Side-chain changes in a nanobody against a plasmid maintenance killer protein

The site on the plasmid maintenance system killer protein from Bacteriovoracales posed a mixed chemical problem: its largely helical surface placed hydrophobic side chains beside charged and polar groups, which are costly to bury without a partner. All structures and binding outcomes described here were computed, and none was measured.

Target sequence: MFKVVLTKKCSNNLVKQKKEGSLSDDDFILIRTWISEMSIFGPDYIESCGNWNDHELKGDRIGQRSSSFSSGGRIIYKVKNNKIEISVVKITAEHN

Starting nanobody: QVQLQESGGGLVMTGGSLRLSCAVSGRILSSTVMAWFRQAPGKEREFVSGMRWSDGRKYSADSVKDRFTISRDKTKNTVYLQMNSLKPEDTAVYYCAASVVTLDVDEAEIEKETYWGQGTQVTVSS

Co-folded model of the target and the binder:
């Protein structure tokens, strides 16, 4: 099984997004589902399953990956051994 | 809080089939991931098959994906593992597991709980 953690910056930002209503209850259900799947199935599943449209990032985020939980929702994370560190959870303004 | 009870294990000949059941007591959140793990004597517990509770999307270990099928019945709160073409190396105690994640955004913490059943023995003889 895999250990999933949030960075301190990500945790603080997530608290802000909840209080502001930027993330819906359905968004949080999907984020929790992603964490549960990552914990049990691991990064190879997340990368290959297609449900999360997972891909590598480039440039300043080289070594990190992005999963999509909604049309505008993203989870940015990196993998080190059996540890998954989530650096960003965000909603973009555009979704169509 | 979730409680899990496996059943359906037993002795079967090579090439035979068994169906395991996992009765789930308590509230199953839509974000819950259900899984089967197994532990053979002298080995570490290993992942077998799992599914997202909400829509039944599933994933199985390569060693079993052509032979084992996970499923669930939401009305009975039960998860199944259909095991076909059984081999002696499938001999193990099989455990049902539930991964439940809460995200306490007020305290900025991931709270992950994994619930385990007591296990059911599967023995595949030659």
């Amino acid at each position: 099984m895999f250990k999933v953690v949030l960075t301190k910056k990500c945790s603080n930002n997530l608290v802000k997004q909840k209080k502001e209503g930027s993330l819906s209850d359905d968004d949080f259900i999907l984020i929790r589902t992603w964490i549960s799947e990552m914990s049990i199935f691991g990064p190879d599943y997340i990368e290959s399953c297609g449900n999360w449209n997972d891909h590598e990032l480039k440039g300043d985020r080289i070594g990190q990956r992005s999963s999509s939980f909604s049309s505008g929702g993203r989870i940015i994370y990196k993998v080190k051994n059996n540890k998954i560190e989530i650096s960003v959870v965000k909603i973009t303004a555009e979704h169509n | 809080q979730v409680q899990l009870q496996e059943s359906g294990g037993g002795l079967v000949m090579t090439g035979g089939s068994l169906r395991l059941s996992c009765a789930v007591s308590g509230r199953i959140l839509s974000s819950t991931v259900m899984a089967w793990f197994r532990q053979a004597p002298g080995k570490e517990r290993e992942f077998v098959s799992g599914m997202r509770w909400s829509d039944g999307r599933k994933y199985s270990a390569d060693s079993v994906k052509d032979r084992f099928t996970i499923s669930r019945d939401k009305t009975k709160n039960t998860v199944y593992l259909q095991m076909n073409s059984l081999k002696p190396e499938d001999t193990a105690v099989y455990y049902c597991a539930a991964s439940v994640v809460t995200l306490d955004v007020d305290e900025a913490e991931i709270e992950k709980e994994t619930y385990w059943g007591q296990g059911t023995q599967v023995t595949v003889s030659s």

Residues were numbered sequentially along each chain, not by an antibody scheme. Each round changed the running best binder, and its changes were carried forward only if the variant ranked higher.

Round 1 made R52K, S99H, V105L and I110Y. Binder R52 had formed a salt bridge with target E37, while the other three touched target I40, K18 and a patch comprising V4, V5, L6 and I35, respectively. In predicted binding, the variant was inferior to the running best. Binder H99 gained a hydrogen bond to target S36, but the lysine lost the salt bridge and the tyrosine retained only target L6. These losses may have outweighed the gain.

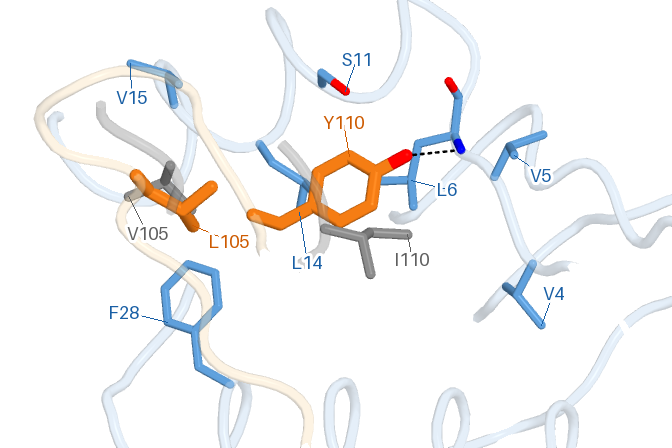
Binder changes I110Y and V105L near target L6, V15 and F28, with old side chains gray, new ones orange and target residues blue. The close-ups each come from a single predicted structure, whose polar contacts are dashed; only those that persist from model to model count as bonds in the text.

Round 2 combined S31L in CDR1 with R57Q in CDR2. The serine had contacted target R32, T33 and S36, and the arginine target N51. The variant was predicted to be probably a weaker binder. The leucine found no stable contact and the glutamine only grazed target Y45 and N51, suggesting that neither replaced what was removed.

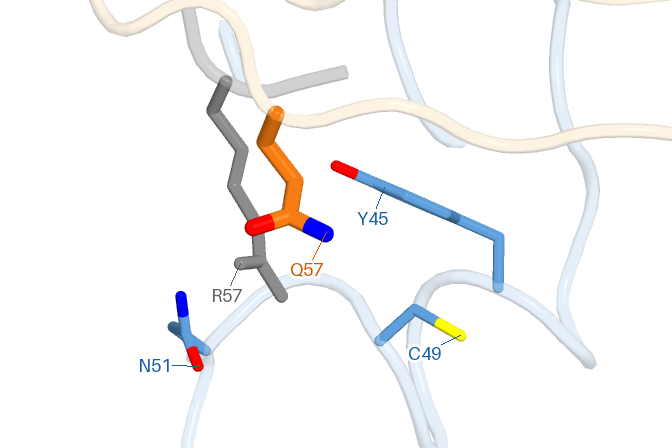
Binder change R57Q beside target Y45, C49 and N51.

Round 3 introduced G50H, R52S, L103N and I110L. The original residues had, respectively, brushed target F41, paired with E37, touched F28 and covered the patch around L6. Predicted affinity fell sharply. No reliable binding arrangement emerged, so contacts could not explain the result.

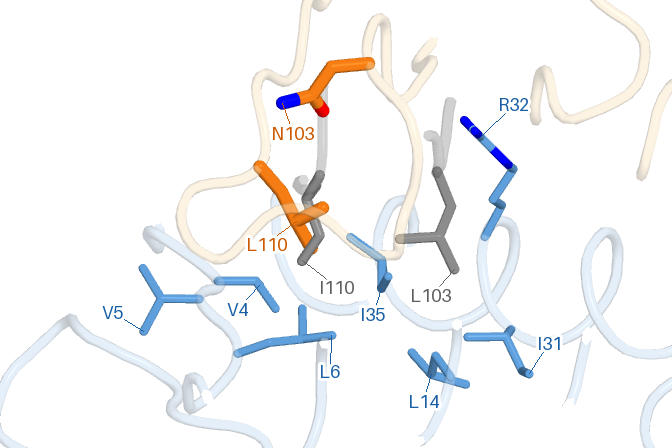
Binder changes I110L and L103N with target L6, L14, R32 and I35.

Round 4 made L29F in CDR1 and A108G in CDR3. The leucine had lacked a stable contact, while the alanine rested against target S11 and shared a backbone hydrogen bond with it. In modelled binding, the pair was superior and became the running best. The glycine kept that bond, and binder R52 gained one to the backbone of target G50. Binder F29 still made no stable contact, so the benefit may have come indirectly from loop shape.

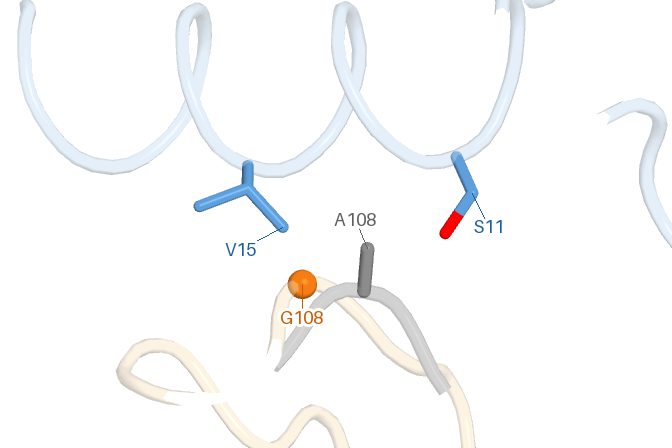
Binder change A108G beside target S11 and V15.

Round 5 combined the reversions F29L and G108A with R52I and E107L. Of the replaced residues, only the glycine, at target S11, and the arginine, at target T33, E37 and G50, had made stable contacts. The variant was a far weaker predicted binder. The isoleucine lay against target E37 and F41, and binder R57 took over the salt bridge. Placing a hydrocarbon beside a carboxylate was plausibly costly, though the reversions may have contributed.

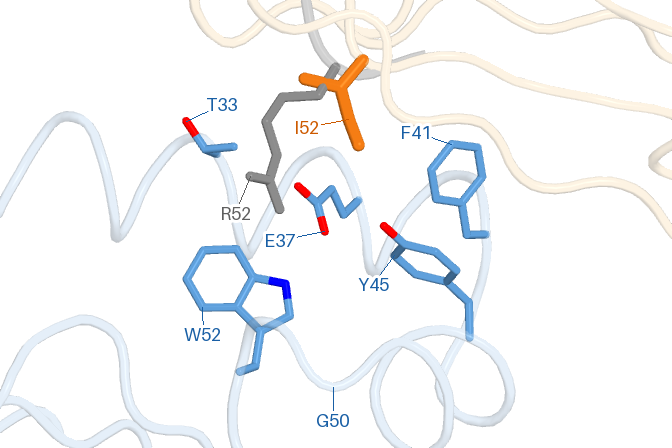
Binder change R52I among target T33, E37 and F41.

Round 6 made Y59F, V100A, G108R and I110V. The tyrosine had touched target F41, Y45 and C49, while the others lay at target S36, S11 and the L6 and I35 patch, respectively. Computed affinity dropped steeply. The phenylalanine lost target C49, and binder R52 and R57 lost target G50, although the new arginine bonded to target N12. A loosened CDR2 was one possible cause.

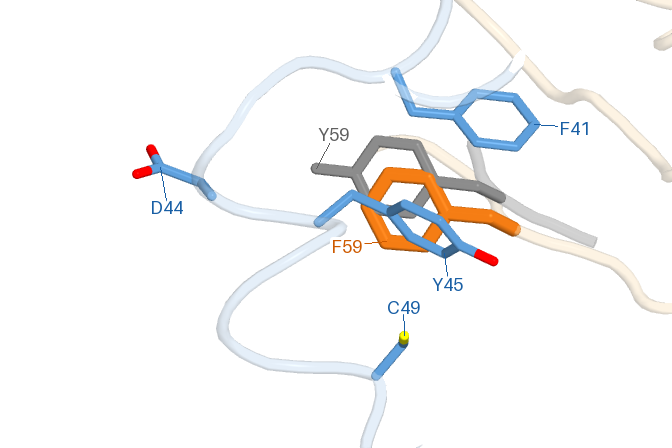
Binder change Y59F beside target F41, Y45 and C49.

Round 7 tested S99A and L103I, at CDR3 positions that had touched target I40 and F28, respectively. In predicted binding, the variant was on par with the running best, and it was not kept. Both contacts survived, and the isoleucine also reached target L14 and R32. These conservative changes appeared tolerated, but the extra contacts brought no net benefit.

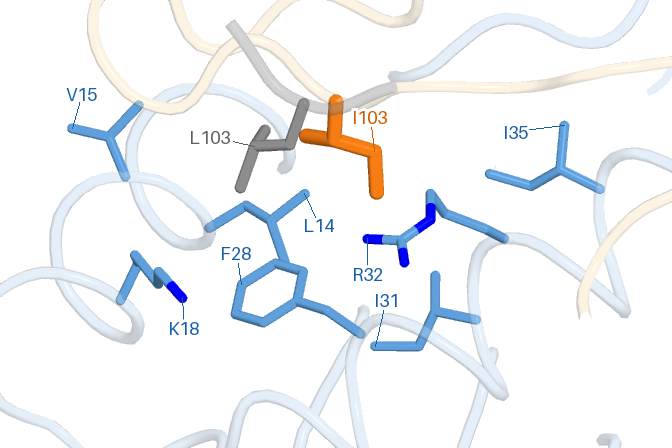
Binder change L103I among target L14, F28 and R32.

Round 8 introduced S30P, L103F, G108P and I110L. The serine had grazed target I29 and T33, the leucine had met F28, the glycine S11, and the isoleucine L6 and I35. The result was a weaker binder in the prediction. The phenylalanine left target F28 for L14 and V15, and CDR2 lost contact with target G50. The bulky ring or the rigid prolines may have disturbed the fit.

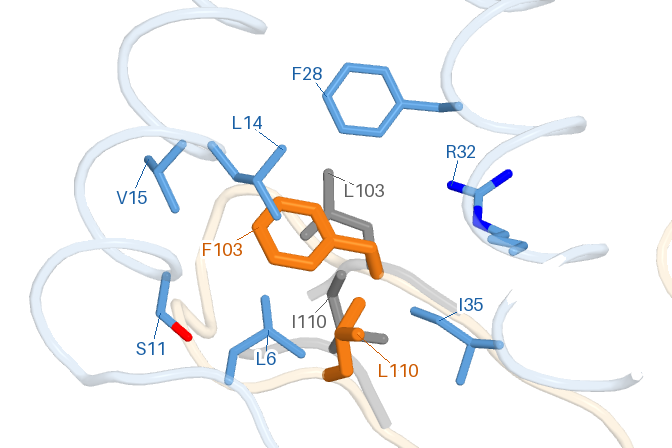
Binder changes L103F and I110L near target L6, L14, V15 and F28.

Round 9 paired S31N with K112L. The serine had rested against target R32 and T33, and the lysine had hydrogen-bonded to the backbone of target V4. Expected affinity declined greatly. The asparagine traded both contacts for a backbone hydrogen bond to target S36, while the leucine met target S39. Poorer seating of CDR1 may have contributed, but neither change was isolated.

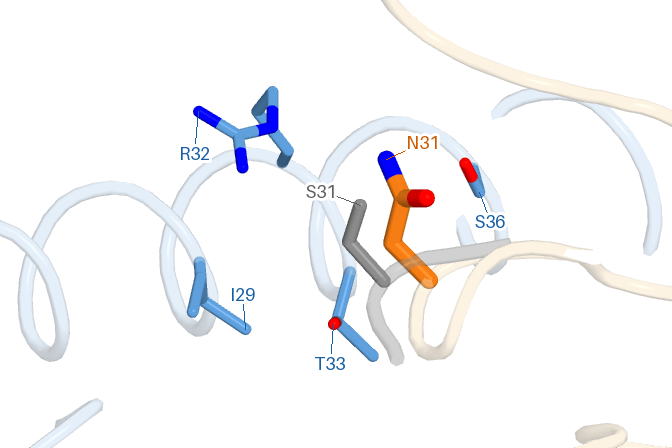
Binder change S31N beside target R32, T33 and S36.

Round 10 made S30L, T102E, G108S and K112V. The first two positions had only skimmed the target, whereas the others had hydrogen-bonded to target S11 and V4. In computed binding, the variant roughly matched the running best, which stayed in place. Both bonds disappeared and no new side chain made firm contact, suggesting that these bonds were dispensable.

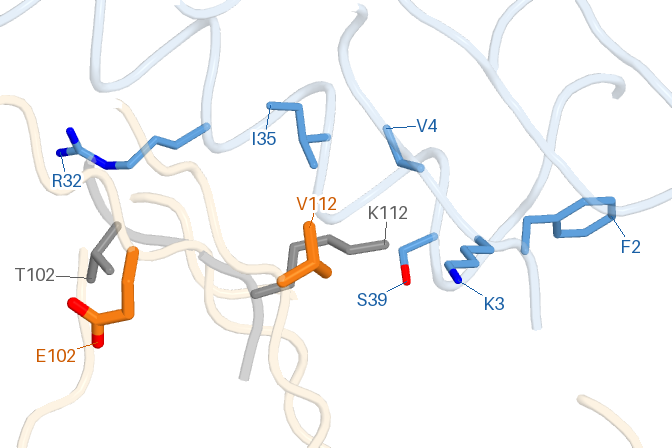
Binder changes K112V and T102E near target V4, R32, I35 and S39.

Round 11 combined R52K with V101Y. The arginine had paired with target E37, and the valine had nestled against target R32, I35 and S36. The variant was predicted to be a much weaker binder. It could not be placed reliably, leaving no contacts to interpret, although a tyrosine might have crowded the space occupied by valine.

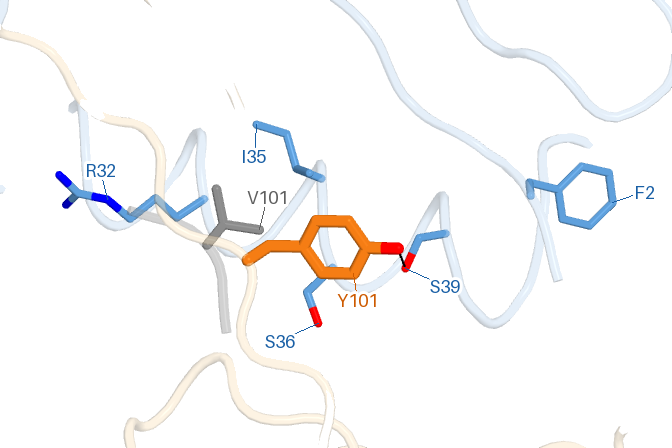
Binder change V101Y with target R32, I35 and S36.

Round 12 made S99A and E109G. The serine had touched target I40, and the glutamate had no stable partner. Predicted affinity climbed, and both changes were carried forward. The alanine kept target I40 and added contact and a backbone hydrogen bond with target S36, while the glycine brushed target S11 and V15. Because S99A had brought no gain alongside L103I, the flexible glycine may have helped CDR3 settle.

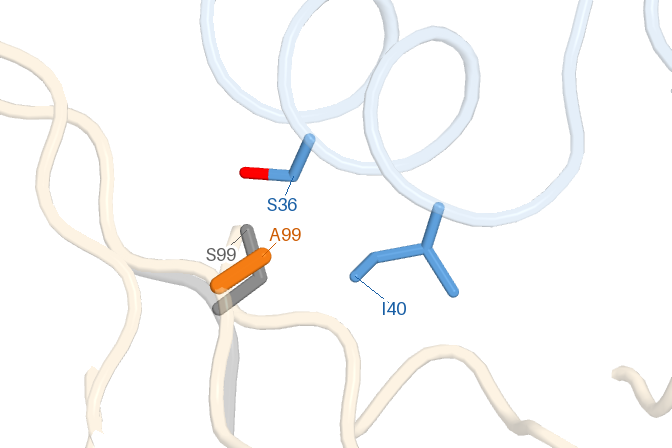
Binder change S99A beside target S36 and I40.

Round 13 tested S31Q and Y59W. The serine had by now gained a hydrogen bond to target R32, and the tyrosine touched target F41, Y45 and C49. In predicted binding, the pair was far inferior to the running best. The bond to target R32 and the contact with C49 vanished, as did backbone hydrogen bonds from binder A99 and V101. The larger side chains may have displaced the neighbouring loop.

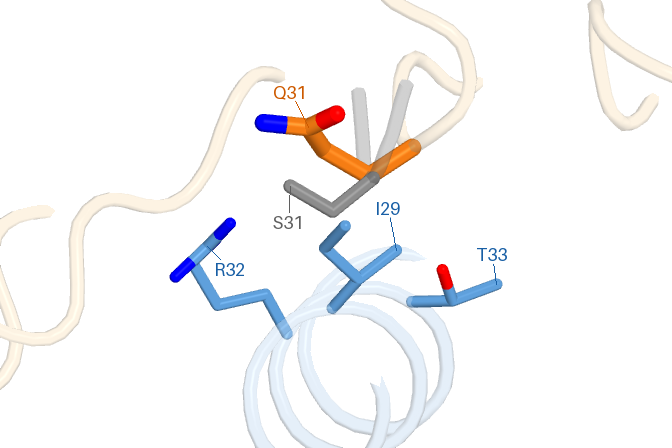
Binder change S31Q beside target I29, R32 and T33.

Round 14 made R52E and G109S, replacing the partner of target E37 and a glycine lightly touching target S11 and V15. The variant was modelled as a far weaker binder. The new glutamate sat close to target E37, and binder A99 lost target S36. Repulsion between the acids was a likely cause, even though binder R57 formed a substitute salt bridge.

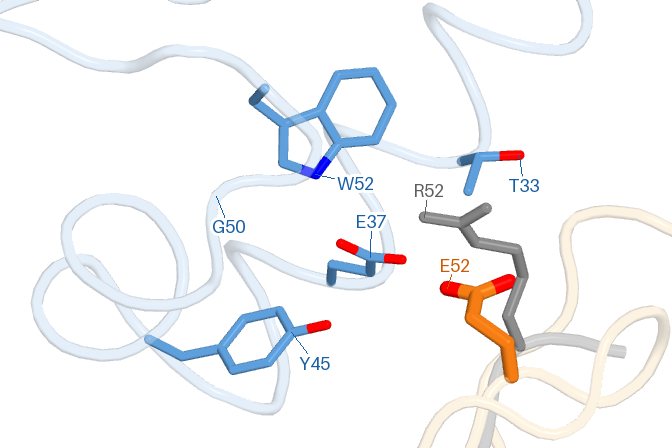
Binder change R52E near target T33, E37 and Y45.

Round 15 introduced F29L, G50N, Y59F and L103T. The first two residues had grazed target R32 and F41, the tyrosine had covered target F41, Y45 and C49, and the leucine had met target K18 and F28. Computed affinity fell a long way. The binder shifted, with the asparagine hydrogen-bonding to target Y45, the new phenylalanine losing target F41 and the threonine nearly detached. Filling the space beside the glycine may have forced this movement.

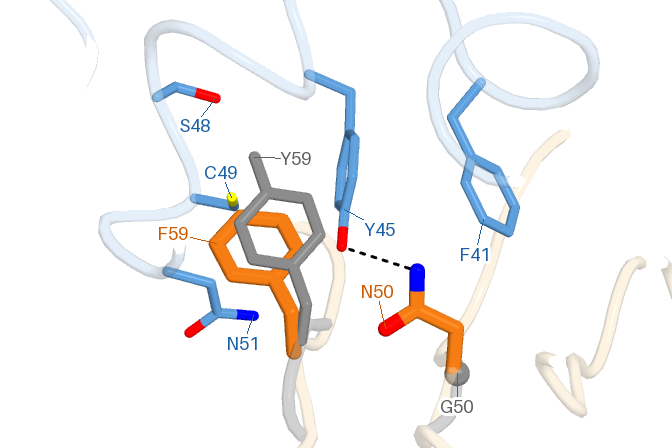
Binder changes Y59F and G50N near target F41, Y45 and C49, with the old binder laid onto the new pose.

Round 16 combined R52P and Y59R, at positions that had engaged target T33 and E37 and the aromatic patch around F41 and Y45. In expected binding, the variant was greatly inferior. The proline touched target E37 and F41 without offering a charge, and the new arginine kept the aromatic contacts but lost target C49. The missing salt bridge probably contributed.

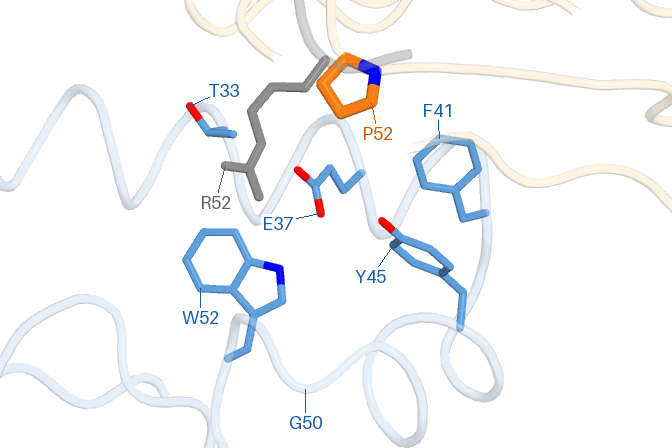
Binder change R52P among target T33, E37 and F41.

Round 17 made R52H and V101N. The arginine had paired with target E37, and the valine had contacted target R32, I35 and S36. The variant was a much weaker predicted binder. The histidine hydrogen-bonded to target E37 and the asparagine to target S36, but the asparagine lost target R32. These polar contacts apparently could not replace the original charge pairing and hydrophobic fit.

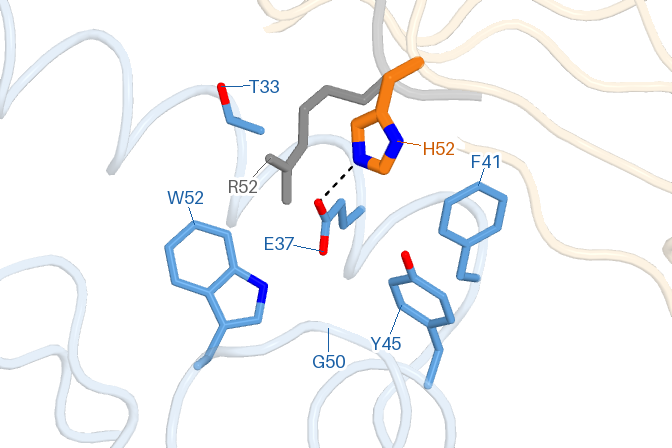
Binder change R52H near target T33, E37 and F41.

Round 18 introduced T102Y, I110L, K112L and T114I. Binder T102 had skimmed target R32, the isoleucine had touched target L6, L14 and I35, the lysine target V4 and I35, and binder T114 target M1. Predicted affinity rose, and the variant became the running best. Binder L110 met target L14, R32 and I35, binder L112 met target I35 and S39, and binder I114 retained target M1, while the tyrosine made no stable contact. More hydrophobic cover around target I35 may have helped, but no single change could be credited.

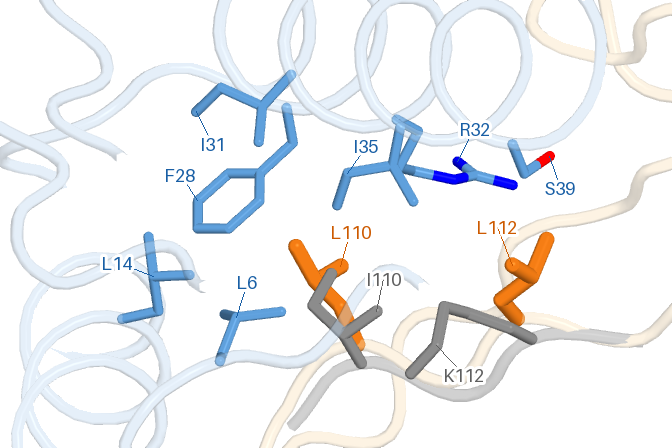
Binder changes I110L and K112L near target L14, R32, I35 and S39.

The round 18 design was the best overall, with a confidently modelled interface and far better predicted binding than the start. It carried L29F, S99A, T102Y, A108G, E109G, I110L, K112L and T114I.

Final nanobody: QVQLQESGGGLVMTGGSLRLSCAVSGRIFSSTVMAWFRQAPGKEREFVSGMRWSDGRKYSADSVKDRFTISRDKTKNTVYLQMNSLKPEDTAVYYCAAAVVYLDVDEGGLELEIYWGQGTQVTVSS

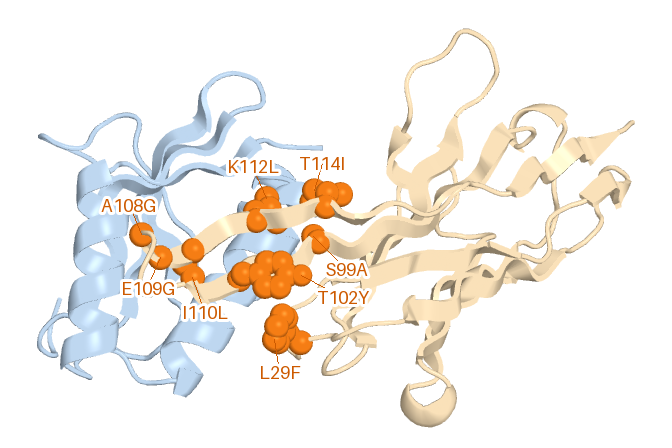
The final complex, with the target pale blue, the binder pale orange and side chains differing from the start as orange spheres.

Overall, the predictions favored a binder centred on the target helix running through R32, S36, E37 and I40. They favored arginine at binder position 52 opposite target E37, and compact binder residues S31, V33, A99 and V101 against that helix. Binder aromatics F37, F47, Y59 and W116 covered target M1, I40, F41 and Y45. In CDR3, the preferred combination had an aliphatic residue at 103 against target F28, glycines at 108 and 109, and aliphatic residues at 110, 112 and 114 near target I35 and M1. The predictions disfavored replacing binder R52, even with lysine, enlarging binder S31 or G50, and exchanging binder Y59 or V101, although each of these preferences was inferred from changes made in combination.